# Fitting a minibinder to a DUF1697 protein

How does a small helical protein grip a surface that mixes greasy side chains with amides, hydroxyls and exposed backbone? Covering hydrocarbon is generally favorable, but each polar group taken out of water needs a new partner. That is the problem posed by this site, built from strands, loops and helices on a DUF1697 domain-containing protein from Hyphomicrobiales.

Target sequence: MTVFIVLFRAIGGANQLSVQPLKEALLDAGFGNVATYIQTGNVVLTSDLDQEAVVAKVGEIVEQRFGRPQKIIVRNARHWSEIVAANPFPDAVSEPTTLHVFVLEAEPSPEAVKLLESRQVDGERVAVIGSVAYLHTPDGAGISKLAKSVERLLKVPATARNWNTMMKLQEMAEKAATE

Starting binder, 94 residues: GVDADKRRAFQLIKRRAKKYKKEFGKTKEGENKLADDLAELLEAAGVKGNLKDQMRGNPYESVFSIADDALFQLVLAYPEEELEKLLKKMLALE

Every structure and every effect on binding here comes from computation, not measurement. Each mutant is compared with its parent, the best design up to that point, and substitutions are always in the binder.

## 1. Position 7

Problem: Arg7, in the binder's first helix, rests against target Ile143. What follows from reversing its charge, arginine 7 to aspartate?

Solution: Predicted affinity is about the same, so the parent stays. Aspartate only grazes Ile143, while other contacts shift, including a new hydrogen bond from binder Glu61 to target Tyr37. Gains and losses may cancel.

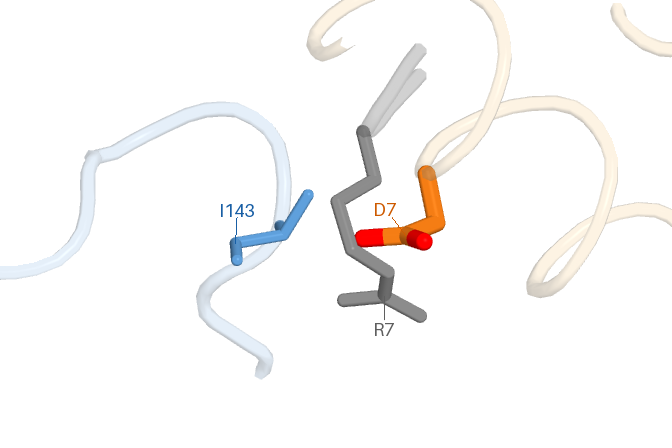
Arginine 7 to aspartate beside Ile143, with the old side chain gray, the new one orange and target residues blue. These views use one predicted model apiece and draw its polar contacts as dashes; the description keeps to bonds found in a majority of the models.

## 2. Positions 10 and 49

Problem: Binder Phe10, in helix 1, lies on target Gly142, and loop residue Gly49 brushes target Gln16 and Gln39. What of phenylalanine 10 to isoleucine with glycine 49 to lysine?

Solution: Predicted affinity decreases sharply, and the mutant has no reliable bound position. Losing a flat ring or a flexible glycine could be responsible, but the pair cannot be separated.

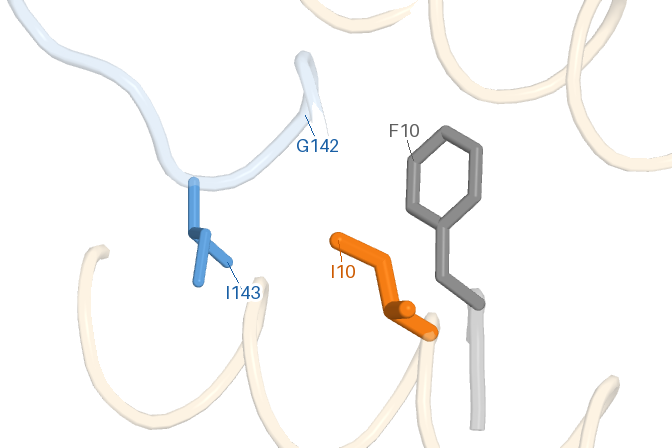
Phenylalanine 10 to isoleucine, near target Gly142 and Ile143.

## 3. Position 47

Problem: Val47, in a binder loop, hardly reaches target Gln16. How does valine 47 to serine fare?

Solution: It is predicted to diminish binding greatly, leaving the binder's placement uncertain. So faint a contact cannot explain this; perhaps the hydrophobic valine holds its own loop in shape.

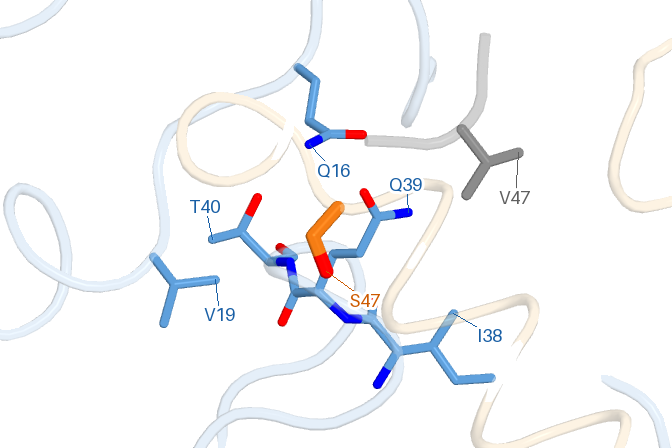
Valine 47 to serine, overlaid on the parent's pose near target Gln16, Val19 and Gln39.

## 4. Position 78

Problem: Binder loop residue Tyr78 hydrogen-bonds to the backbone of target Gly13. What happens on changing tyrosine 78 to leucine?

Solution: The predicted effect is neutral, and tyrosine stays. Leucine makes no lasting target contact, which suggests that the hydrogen bond is dispensable.

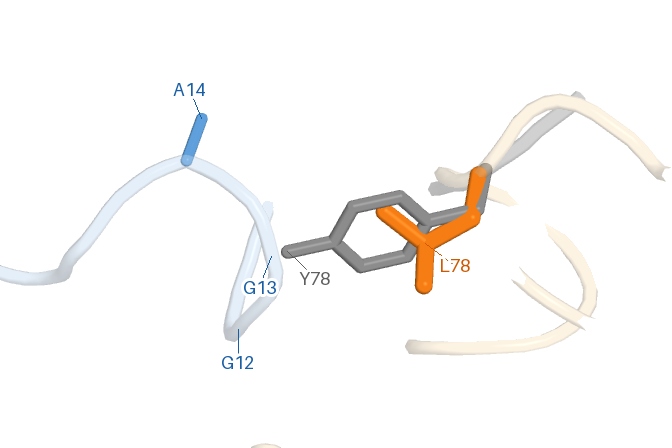
Tyrosine 78 to leucine, beside target Gly12, Gly13 and Ala14.

## 5. Position 78

Problem: Take the same tyrosine, bonded to target Gly13. What about tyrosine 78 to isoleucine?

Solution: The predicted effect is strongly negative, with no convincing complex. Leucine also lacks the hydroxyl, so the missing bond is an unlikely cause. Isoleucine branches next to the backbone and may distort the loop.

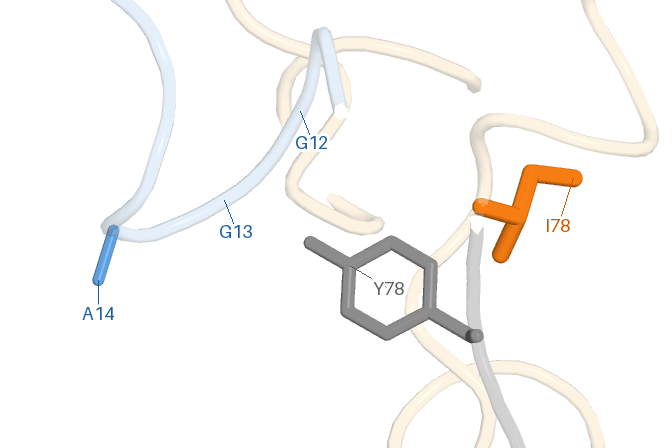
Tyrosine 78 to isoleucine, overlaid on the parent's pose by target Gly12, Gly13 and Ala14.

## 6. Positions 72 and 76

Problem: In binder helix 4, Phe72 nestles among target His100, Ala141, Gly142 and Ala147, while Leu76 skims target Ala147 and Lys148. What do phenylalanine 72 to valine and leucine 76 to valine do together?

Solution: Predicted affinity decreases steeply, and no dependable docking emerges. Valine is shorter than either residue and less suited to helices, so packing or helix stability may suffer. Neither substitution can be blamed alone.

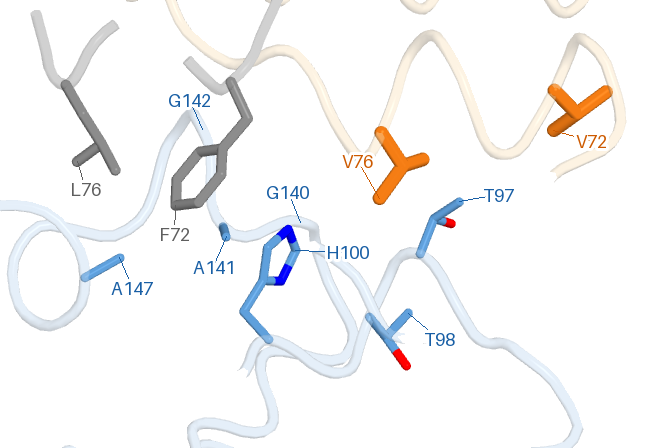
Phenylalanine 72 and leucine 76 to valine, overlaid on the parent's pose near target His100, Ala141, Gly142 and Ala147.

## 7. Position 69

Problem: Asp69, in binder helix 4, touches target Asn162 and hydrogen-bonds to target Thr165. What does one more methylene do, aspartate 69 to glutamate?

Solution: Predicted affinity increases, and this mutant becomes the parent. Glutamate keeps both contacts, adds packing against target Ile38 and Arg161, and bonds to the backbone of Asn162. The charge is unchanged, so longer reach is the likely benefit.

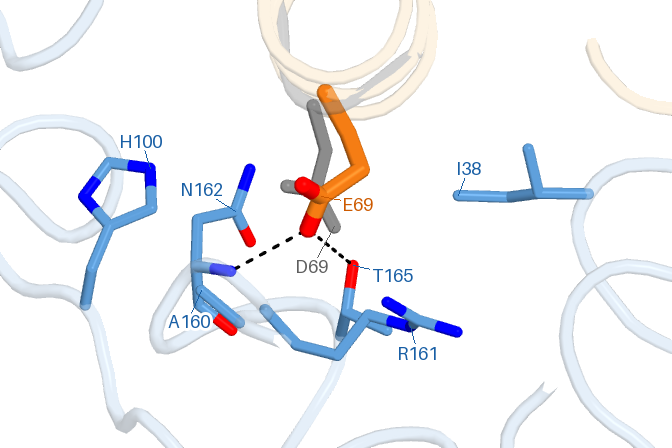
Aspartate 69 to glutamate, among target Ile38, Arg161, Asn162 and Thr165.

## 8. Position 73

Problem: Gln73, one turn along the same helix, hydrogen-bonds to the backbone of target Ala160. What does one methylene fewer do, glutamine 73 to asparagine?

Solution: Predicted affinity holds level, and glutamine remains. Asparagine loses the bond, but binder Leu51 now meets target Gln39 and binder Phe72 meets target Ala147, possibly compensating.

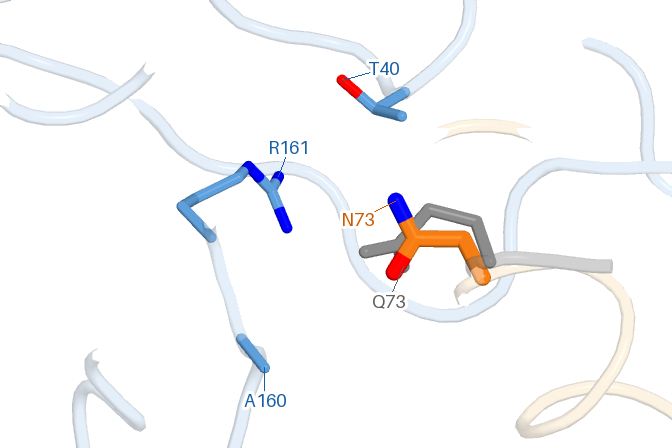
Glutamine 73 to asparagine, near target Thr40, Ala160 and Arg161.

## 9. Positions 62 and 74

Problem: Neither Ser62 nor Leu74, both in binder helix 4, contacts the target consistently. What comes of serine 62 to glutamate with leucine 74 to methionine?

Solution: The pair is predicted to boost binding, and both are carried forward. Glu62 only approaches target Tyr37, Asn164 and Lys168, and Met74 has no steady partner, so contacts explain little. Attraction to Lys168 is plausible, but neither substitution is tested alone.

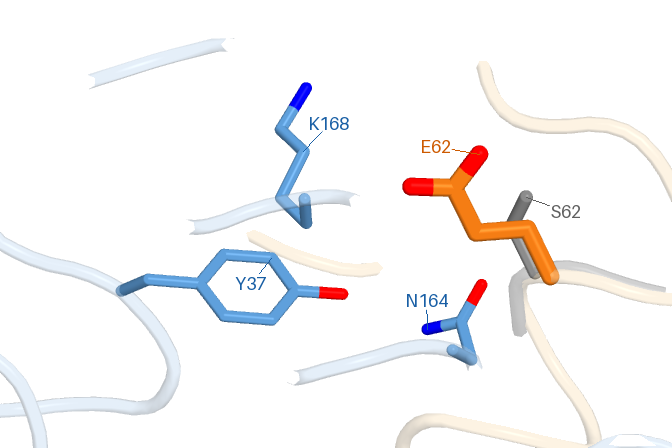
Serine 62 to glutamate, near target Tyr37, Asn164 and Lys168.

## 10. Position 73

Problem: In this parent, Gln73 leans on target Ile11 as well as bonding to target Ala160. How does glutamine 73 to asparagine fare here?

Solution: Predicted affinity decreases. Asparagine gives up both contacts and touches target Ala10 instead. The same substitution is neutral in the previous parent, so its cost seems to depend on context, perhaps because glutamine now has more to lose.

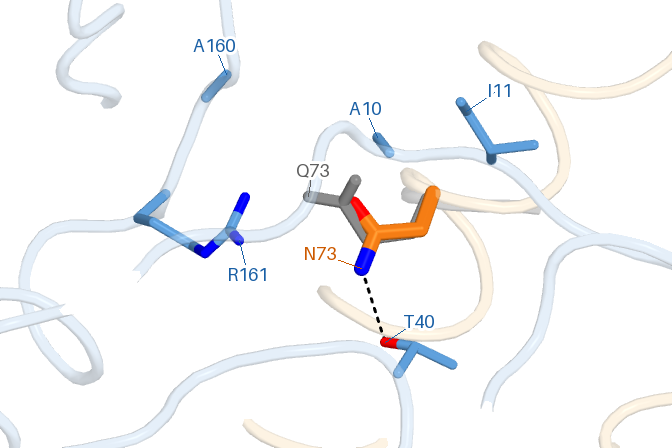
Glutamine 73 to asparagine, with target Ala10, Ile11 and Ala160.

## 11. Position 69

Problem: Binder Glu69 lies along target Ile38, Arg161 and Asn162, bonding to the Asn162 backbone and to Thr165. What if its charge goes, glutamate 69 to glutamine?

Solution: The predicted effect is negative. Packing survives, but the bond to Thr165 gives way to one with the backbone of target Ala160, which binder Gln73 loses. A carboxylate, which reaches Thr165 from either aspartate or glutamate, probably suits this network better.

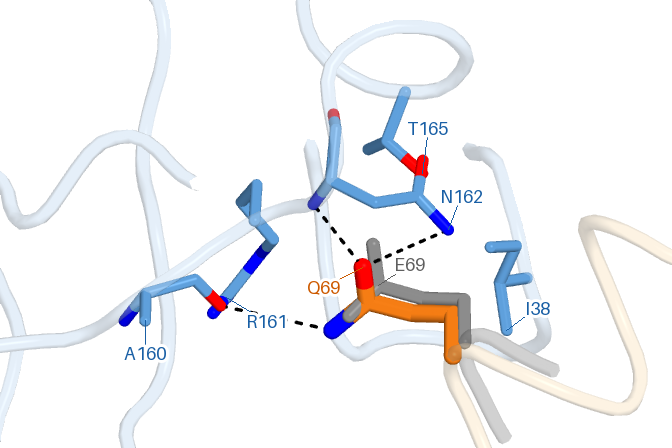
Glutamate 69 to glutamine, among target Ile38, Ala160, Asn162 and Thr165.

## 12. Position 68

Problem: Asp68, in binder helix 4, sits against target Thr97. What does aspartate 68 to glutamate bring?

Solution: Predicted binding is essentially unchanged, and the parent stands. Glutamate keeps that contact and adds hydrogen bonds to target His100 and Asn162. These may only repay the cost of shedding water.

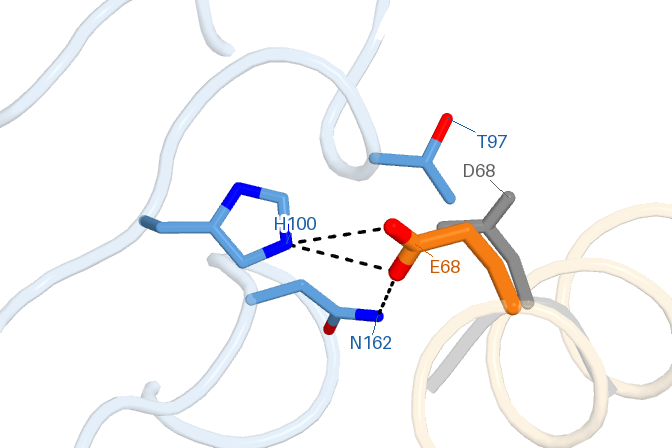
Aspartate 68 to glutamate, beside target Thr97, His100 and Asn162.

## 13. Position 51

Problem: Leu51, in binder helix 3, lightly touches target Ile38 and Gln39. What is the effect of leucine 51 to phenylalanine?

Solution: Little change in affinity is predicted, so leucine stays. The ring settles on Gln39 while binder Gln54 loses its packing with target Tyr37, possibly an even trade.

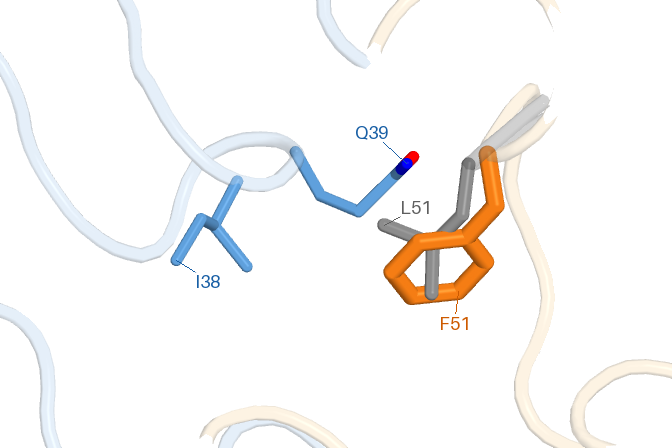
Leucine 51 to phenylalanine, by target Ile38 and Gln39.

## 14. Position 50

Problem: Binder loop residue Asn50 has no regular partner on the target. How does asparagine 50 to leucine compare?

Solution: The predicted effect is neutral, and the substitution is left behind. Leucine reaches target Val19, but this hydrophobic contact may be too small or exposed to matter.

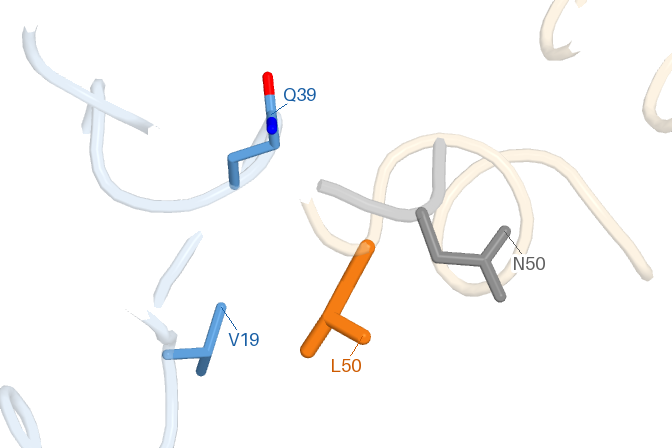
Asparagine 50 to leucine, near target Val19 and Gln39.

## 15. Position 70

Problem: Ala70, in binder helix 4, likewise lacks a steady target contact. What about alanine 70 to isoleucine?

Solution: The predicted effect is positive, giving a new parent. Isoleucine presses against target Thr40, probably filling space that alanine leaves open. Hydrogen bonds also form from the binder's Gly46 backbone to target Gln16 and from binder Glu62 to target Tyr37, while binder Gln54 loses its bond to target Ile38. Some benefit may come from this resettling.

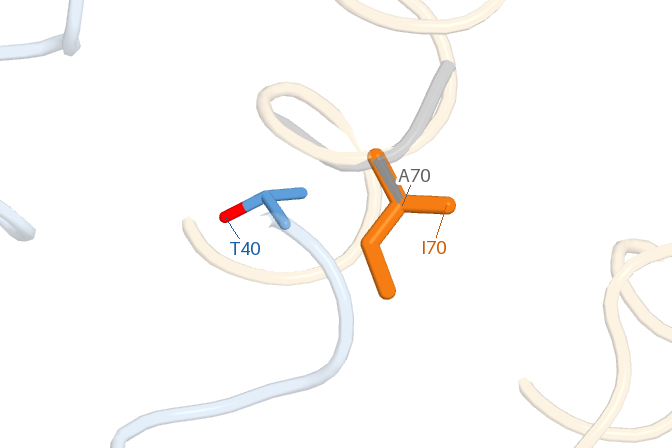
Alanine 70 to isoleucine, beside target Thr40.

## 16. Positions 65 and 72

Problem: Ser65, in binder helix 4, touches target Asn164 and bonds through its backbone to target Asn162. Binder Phe72 contacts target His100, Ala141, Gly142 and Ala147. What follows from serine 65 to tyrosine with phenylalanine 72 to histidine?

Solution: Predicted affinity scarcely moves, and neither is kept. Tyrosine adds packing with target Pro96 and Thr97, whereas histidine retains only Ala141. One may offset the other.

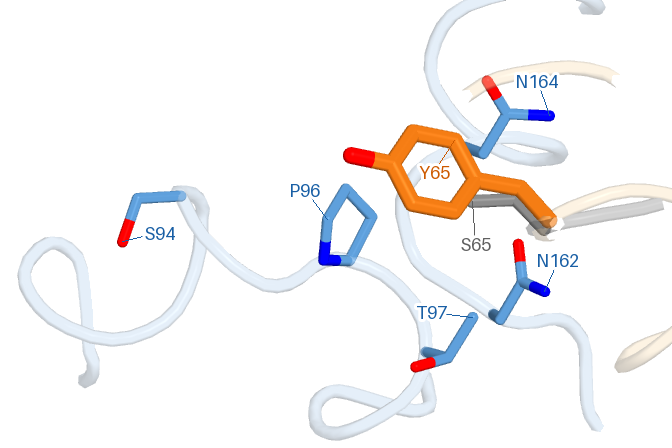
Serine 65 to tyrosine, among target Pro96, Thr97, Asn162 and Asn164.

## 17. Positions 54 and 62

Problem: Gln54, in binder helix 3, rests on target Ile38 and Gln39. Binder Glu62 bonds to target Tyr37 and forms a salt bridge with target Lys168. What of glutamine 54 to serine with glutamate 62 to lysine?

Solution: Binding is predicted to stay much the same, so the parent continues. Lysine loses both partners, but Ser54 bonds to the backbone of Gln39, and binder Ser65 gains bonds to target Asn162 and Asn164. The salt bridge appears replaceable.

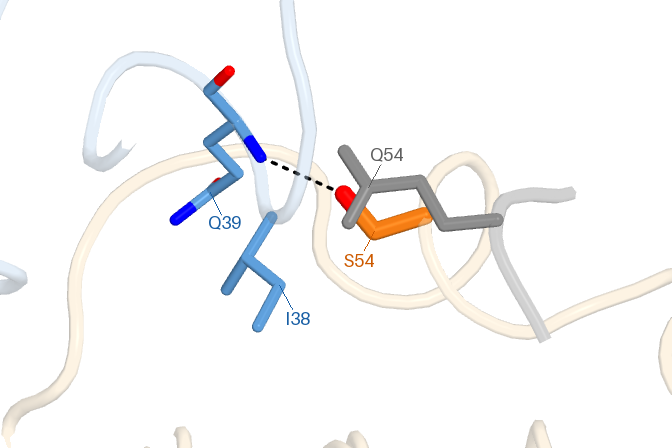
Glutamine 54 to serine, by target Ile38 and Gln39.

## 18. Positions 48 and 73

Problem: Binder loop residue Lys48 holds target Gln16 through packing and a backbone hydrogen bond. Binder Gln73 touches target Thr40 and bonds to target Ala160. What do lysine 48 to histidine and glutamine 73 to methionine do?

Solution: The predicted effect is neutral, and the parent is retained. Histidine preserves the Gln16 contacts. Methionine loses the hydrogen bond but lies against target Arg9, Ile11 and Thr40, suggesting that packing by a long side chain can stand in for it.

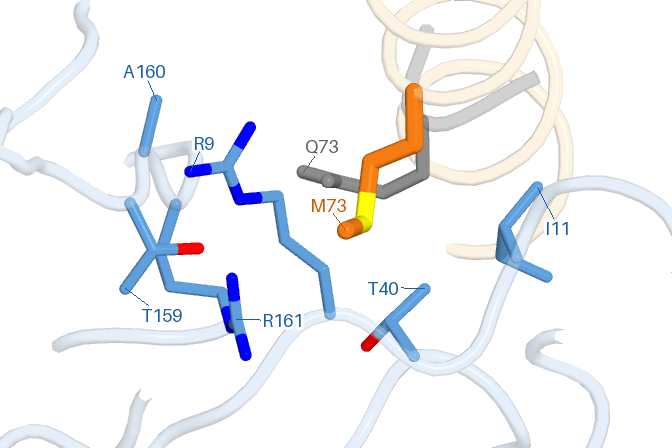
Glutamine 73 to methionine, among target Arg9, Ile11, Thr40 and Ala160.

## What the predictions favor

The best design carries aspartate 69 to glutamate, serine 62 to glutamate, leucine 74 to methionine and alanine 70 to isoleucine. Its predicted binding is far better than that of the start.

Final sequence: GVDADKRRAFQLIKRRAKKYKKEFGKTKEGENKLADDLAELLEAAGVKGNLKDQMRGNPYEEVFSIADEILFQMVLAYPEEELEKLLKKMLALE

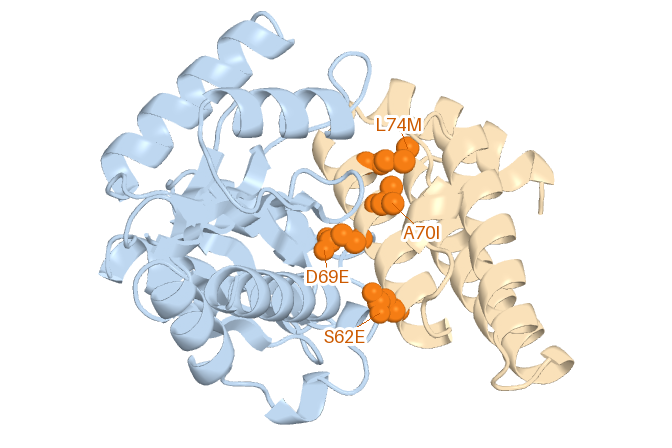
The final complex, with the target pale blue, the binder pale orange and side chains that differ from the start as orange spheres.

Binder helix 4 carries most of the modelled interface. The predictions favor a long carboxylate at 69, reaching target Asn162 and Thr165, and a larger hydrophobic residue than alanine at 70, against target Thr40. Position 73 seems to suit a long side chain, and position 72 a ring facing the target loop around Ala141, though the evidence at 72 comes only from double mutants. Glu62 and Met74 are supported as a pair.

The predictions disfavor serine at binder position 47, glutamine at 69, asparagine at 73 in the later parent, and isoleucine at 78, as well as paired valines at 72 and 76 and Ile10 with Lys49. Added contacts at 50, 51 and 68 bring no clear predicted gain. This target appears to reward side chains that reach its strands and neighboring loops from helix 4, provided the binder's own loops keep their shape.